The starting design is a 76-residue minibinder that lays its first two helices, and the loop between them, against a largely helical site on an Hpt domain-containing protein from Azospirillaceae.

Target sequence: MTAHPETENWQLEDTPVLDRGVLTAHMNDLGVDLVRQIAEKYLEDAPSSVAAVQAALEAQDLPLLQRLIHRLGGGAQTVGLAALSAQAKKAEHALRQGQSEEGLREATRLLARVNSDLKALEEFRAGLKG

Starting binder: SRERKVRILRRVLARFLKLIPADEDLEGIIRVAAKFMAKADTEPLAEITLEGVEDFPEEYREEFLRLVAEVEAEEQ

From the binder's first helix, R10, L13 and L17 meet the target's L30, L34 and I38, respectively. The loop runs past the target's K41, D45 and R71. From the second helix, L26 rests against the target's K41 and Y42, I30 against its I38 and T78, and A33 and M37 against its L30.

All structures and outcomes here come from computation, not experiment.

## Round 1: K18A/L26M/M37L

Should K18A/L26M/M37L be adopted, the target is predicted to be held far more weakly. The binder's K18 only grazes the target's Q37, while L26 and M37 make substantial contacts. The variant has no reliable docked position, so the damage cannot be traced to any one mutation.

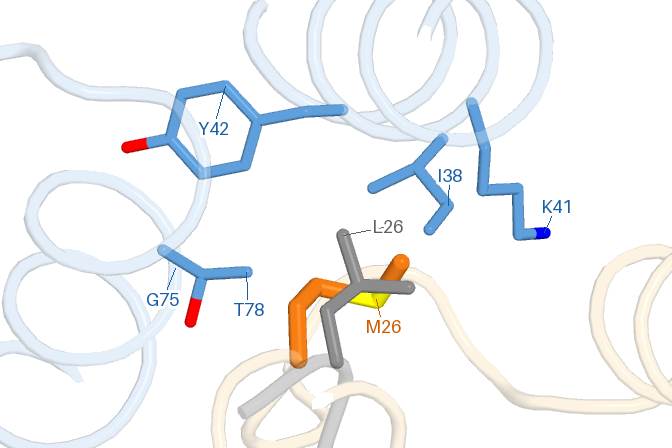
L26M beside the target's I38, K41, Y42, G75 and T78, with the old side chain gray, the new one orange and target residues blue. Only one of the repeated predictions is pictured each time, with dashes for its possible hydrogen bonds; the text follows the consensus of the predictions, so the two can differ.

## Round 2: L17Y

Bearing L17Y, the binder is expected to bind less strongly. Leucine lies against the target's I38, whereas with tyrosine the model finds no convincing placement. A large ring with a polar tip may fit this spot poorly, and the starting design stays.

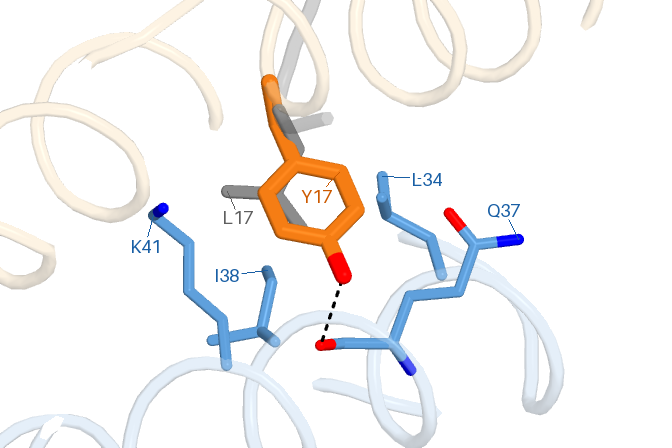
L17Y with the target's L34, Q37, I38 and K41.

## Round 3: A14T/A34K

Our model estimates that A14T/A34K boosts binding. Both alanines hardly reach the target. Threonine now hydrogen-bonds to the target's Q37, while lysine lies along its H26, D29 and L30, hydrogen-bonding to H26 and forming a salt bridge with D29.

Lysine plausibly suits this patch because its carbon chain can cover a leucine while its charged tip meets an acid. The mutations share the credit, and both carry forward.

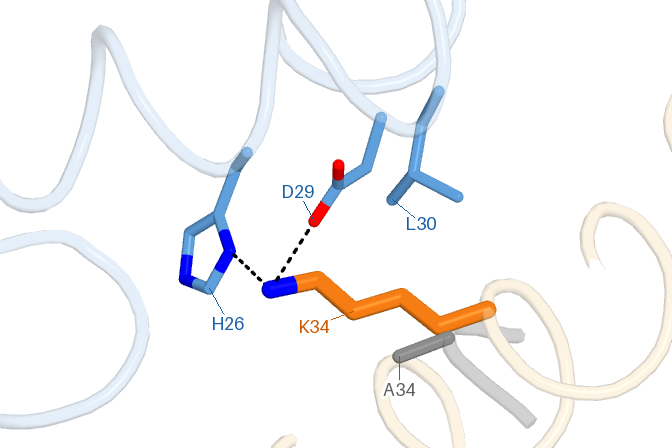
A34K with the target's H26, D29 and L30.

## Round 4: L13R

Predicted affinity after L13R stands far below that of the best design so far. Leucine nestles against the target's L34, and the arginine variant cannot be docked with confidence. A bulky, charged group is probably hard to accommodate on this greasy surface.

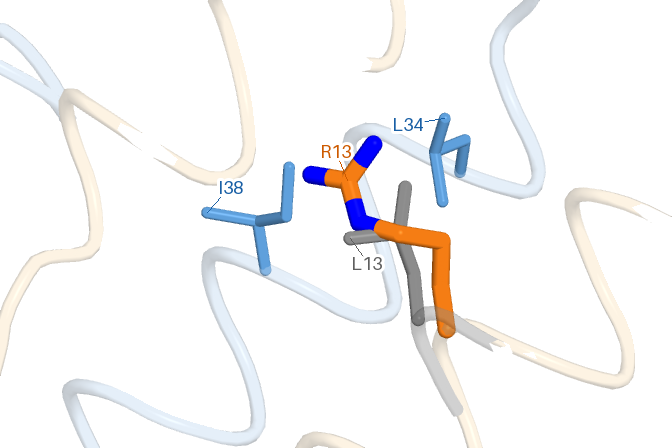
L13R with the target's L34 and I38.

## Round 5: L17F/E27L/M37K

With L17F/E27L/M37K, the modelled grip is much weaker. Beforehand, the binder's L17 contacts the target's K41, E27 skims its T78, and M37 covers its L30. No dependable arrangement emerges afterward. Another ring at position 17 echoes round 2, but any of these mutations could be responsible.

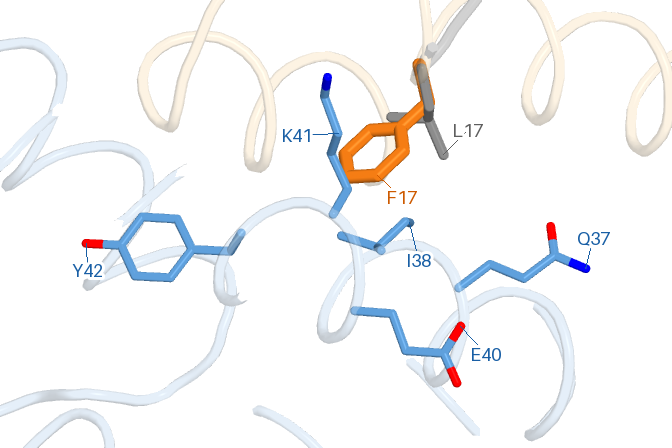
L17F, laid onto the earlier design's pose, with the target's Q37, I38, E40, K41 and Y42.

## Round 6: E27P

Carrying E27P, the binder is predicted to bind more strongly. Glutamate only brushes the target's T78, but proline settles against its G74. Glycine has no side chain, which likely lets the compact ring come close, and proline is often comfortable at the start of a helix, as here.

Elsewhere, the binder's R10 and A22 gain contact with the target's L30 and E44, respectively, while T14 loses its hydrogen bond. E27P is kept.

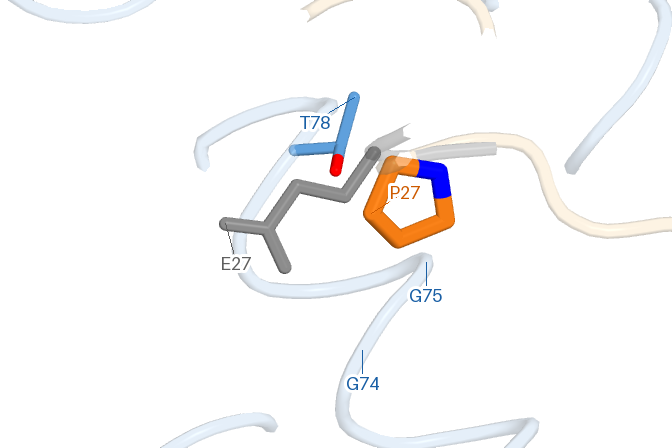
E27P with the target's G74, G75 and T78.

## Round 7: L13Q

The model estimates that L13Q diminishes binding. Glutamine still touches the target's L34, and the binder's L17 and P21 even gain contacts. Taken with the arginine result, this suggests that the target's leucine favors a hydrophobic partner, so L13 stays.

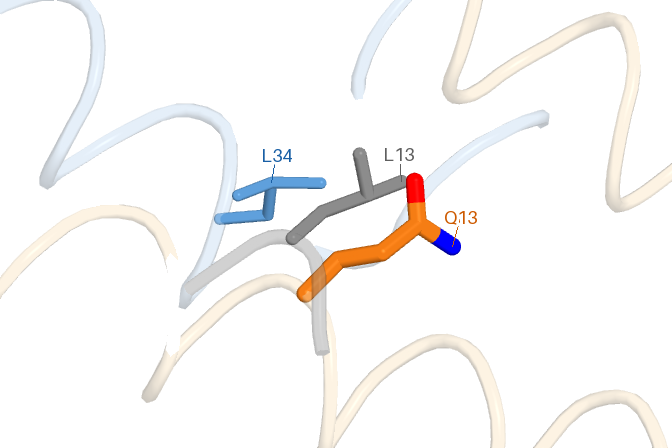
L13Q with the target's L34.

## Round 8: T14L

Computed affinity after T14L stands about level with that of the best design so far. Threonine touches the target's Q37, and leucine extends that to D33 and L34. The wider footprint brings no clear gain, and T14 remains.

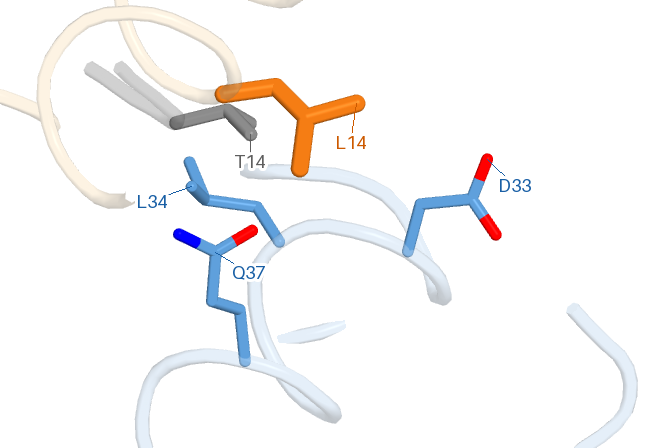
T14L with the target's D33, L34 and Q37.

## Round 9: A33L/K34R

Should A33L/K34R be adopted, the predicted hold will be far weaker. The binder's A33 sits against the target's L30, and K34 bonds to its H26 and D29. The variant has no trustworthy binding position. Leucine may crowd the alanine's space, or arginine may miss the lysine's geometry despite sharing its charge.

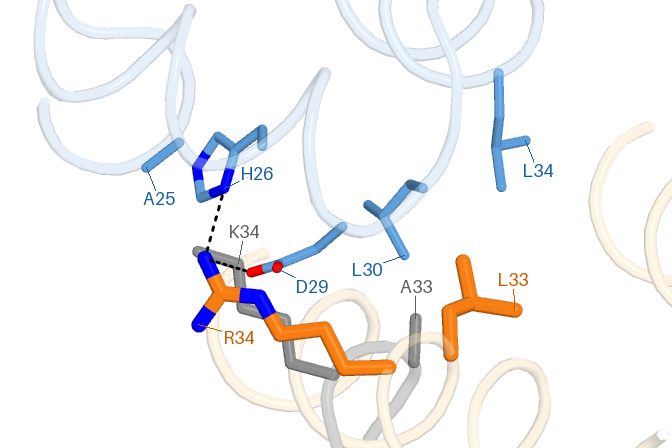
K34R and A33L with the target's A25, H26, D29, L30 and L34.

## Round 10: L26H

Bearing L26H, the binder is expected to bind much less strongly. Its leucine tucks against the target's I38 and Y42, and with histidine the model cannot settle on a placement. A flat, polar ring is probably a poor substitute in these hydrophobic surroundings.

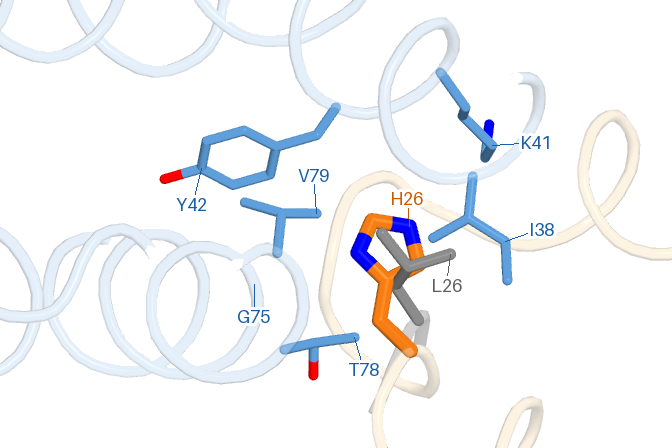
L26H with the target's I38, K41, Y42, G75, T78 and V79.

## Round 11: T14I

Our model estimates that T14I strengthens binding. Isoleucine reaches beyond the target's Q37 to D33 and L34, while the binder's L17 picks up the target's Q37 and its I30 picks up the target's H26.

Leucine at position 14 reaches the same residues without a clear benefit, so the contacts alone don't explain the difference. Isoleucine branches closer to the backbone and may fit more snugly. It carries forward.

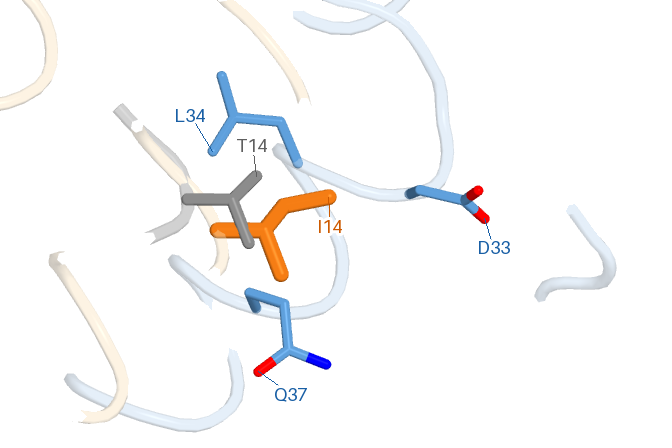
T14I with the target's D33, L34 and Q37.

## Round 12: A22I/L26F/K34S

Predicted affinity after A22I/L26F/K34S falls far below that of the best design so far. Isoleucine firms up a faint contact with the target's K41, and phenylalanine spreads beyond its K41 and Y42 to I38, G75, T78 and V79. Serine, however, gives up the lysine's bonds to the target's H26 and D29.

That loss is a plausible cause, as is crowding by the ring, and this round cannot separate them.

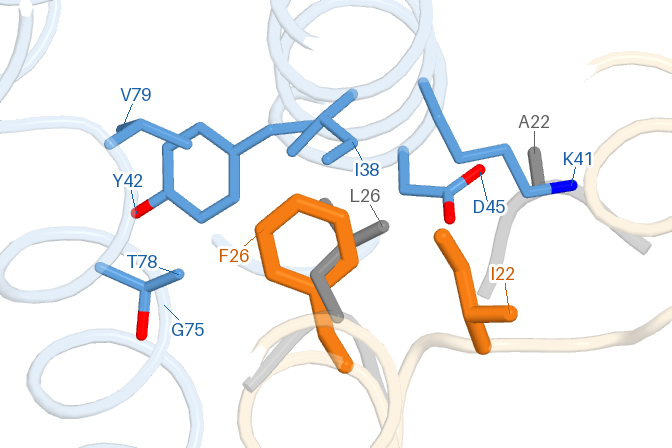
L26F and A22I with the target's I38, K41, Y42, D45, G75, T78 and V79.

## Round 13: I20A

With I20A, the target is predicted to be held about equally tightly. This loop residue hydrogen-bonds to the target's K41 through its backbone, which alanine does too. The side chain seems to matter little, and the mutation is not taken up.

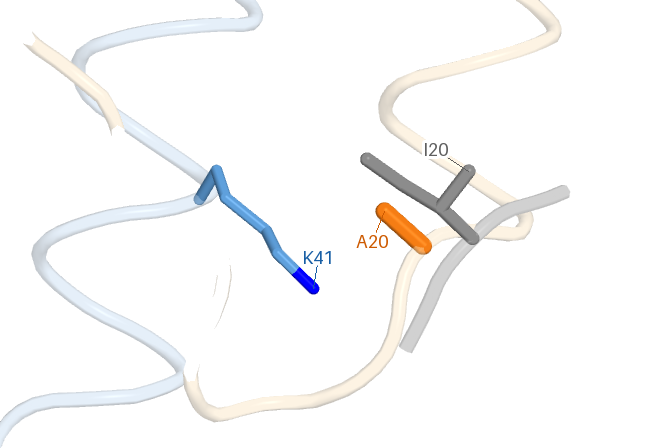
I20A with the target's K41.

## Round 14: R10S

Carrying R10S, the binder has roughly unchanged modelled strength. Arginine leans on the target's L30 and hydrogen-bonds to its backbone, whereas serine merely grazes the target's L34. Those arginine contacts apparently contribute little, though R10 stays.

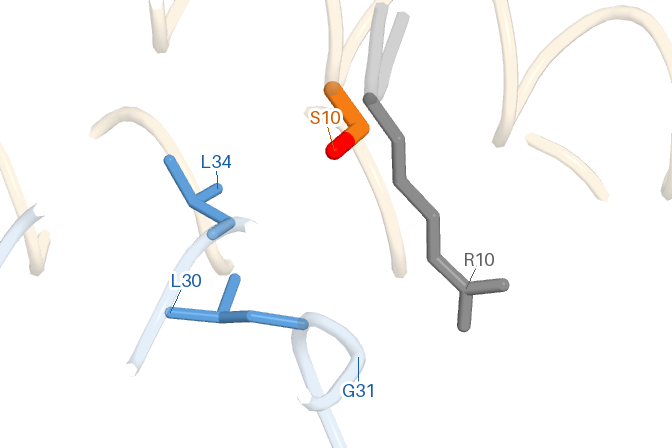
R10S with the target's L30, G31 and L34.

## Round 15: K18L

The model estimates that K18L leaves binding essentially unchanged. Lysine and leucine both only skim the target's Q37, so there is probably little to gain or lose. K18 is retained.

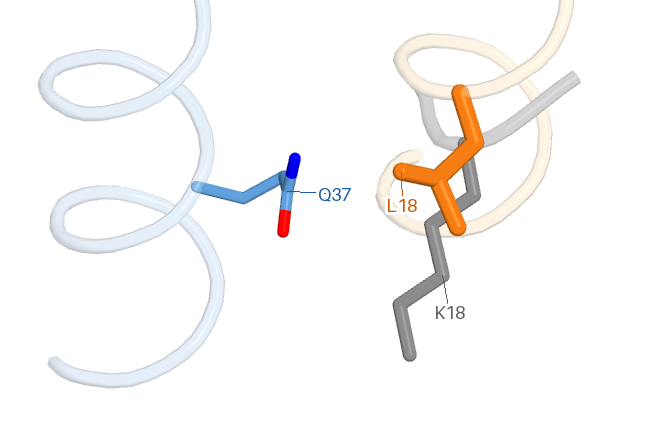
K18L with the target's Q37.

## Round 16: I30V

Computed affinity after I30V stands above that of the best design so far. Valine, shorter by a carbon, lets go of the target's H26 but keeps its I38 and T78, and the binder's L26 gains contact with I38. The trim may let the second helix seat more closely. V30 is kept.

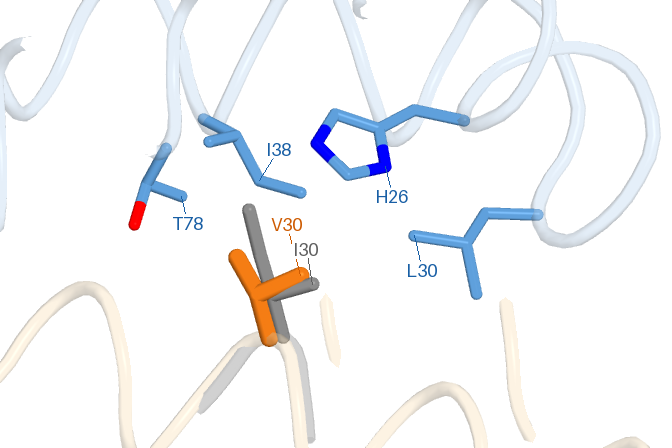
I30V with the target's H26, L30, I38 and T78.

## Round 17: L17E

Should L17E be adopted, the expected hold will be far weaker. Leucine lies against the target's Q37 and I38. Glutamate adds a hydrogen bond to Q37 and a salt bridge with the target's K41, but also puts a charged side chain against its L34 and I38, and the binder's V30 loses touch with I38. Partly burying that charge likely costs more than the new bonds repay.

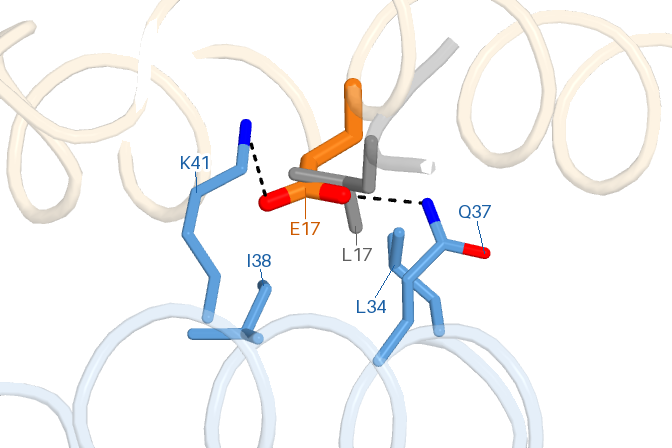
L17E with the target's L34, Q37, I38 and K41.

## Round 18: I20A/D23E/E24I

Bearing I20A/D23E/E24I, the binder is predicted to bind more strongly. A20 keeps the backbone bond to the target's K41. D23 hardly touches the target's D45, while the longer E23 reaches its R71, an oppositely charged neighbor, though without a salt bridge. Position 24 trades a glancing contact with R71 for one with K41.

I20A alone makes little difference in round 13, which points toward the other mutations without distinguishing them. All are kept.

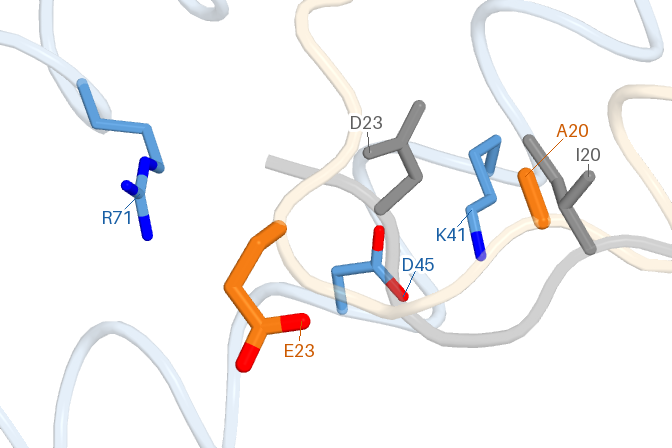
D23E and I20A with the target's K41, D45 and R71.

## The resulting design

The best design overall carries A14I/I20A/D23E/E24I/E27P/I30V/A34K. It is predicted to bind far better than the starting design, with a confidently modelled interface.

Final binder: SRERKVRILRRVLIRFLKLAPAEIDLPGIVRVAKKFMAKADTEPLAEITLEGVEDFPEEYREEFLRLVAEVEAEEQ

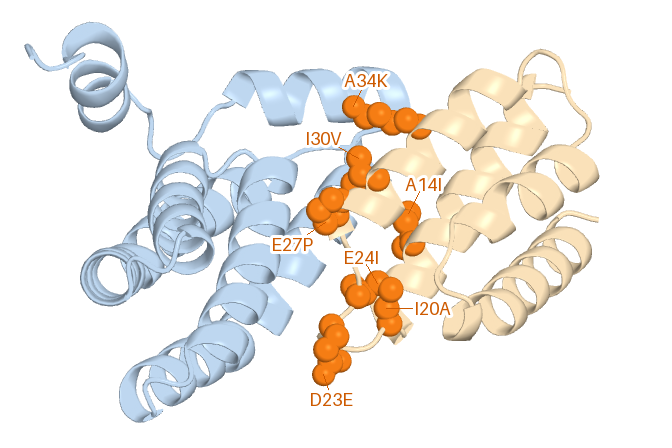
The final complex, with the target pale blue, the binder pale orange and side chains that differ from the start as orange spheres.

## What this target wants

The predictions favor a closely fitted hydrophobic center: binder leucines at 13, 17 and 26, isoleucine at 14 and valine at 30, covering the target's L34, Q37, I38, Y42 and T78. They also favor proline at 27 against the target's G74 and G75.

Around that center, the favored design has a small A33 by the target's L30, K34 reaching its H26 and D29, a loop backbone bonded to its K41, and E23 by its R71. Support for these comes from combined mutations and modelled contacts, so it is less direct. Binder positions 10, 18 and 20 tolerate the substitutions tried.

The predictions argue against polar or charged side chains at binder positions 13, 17 and 26, and against rings at 17 and 26. In this center, the size and character of a side chain appear to matter more than how many neighbors it touches.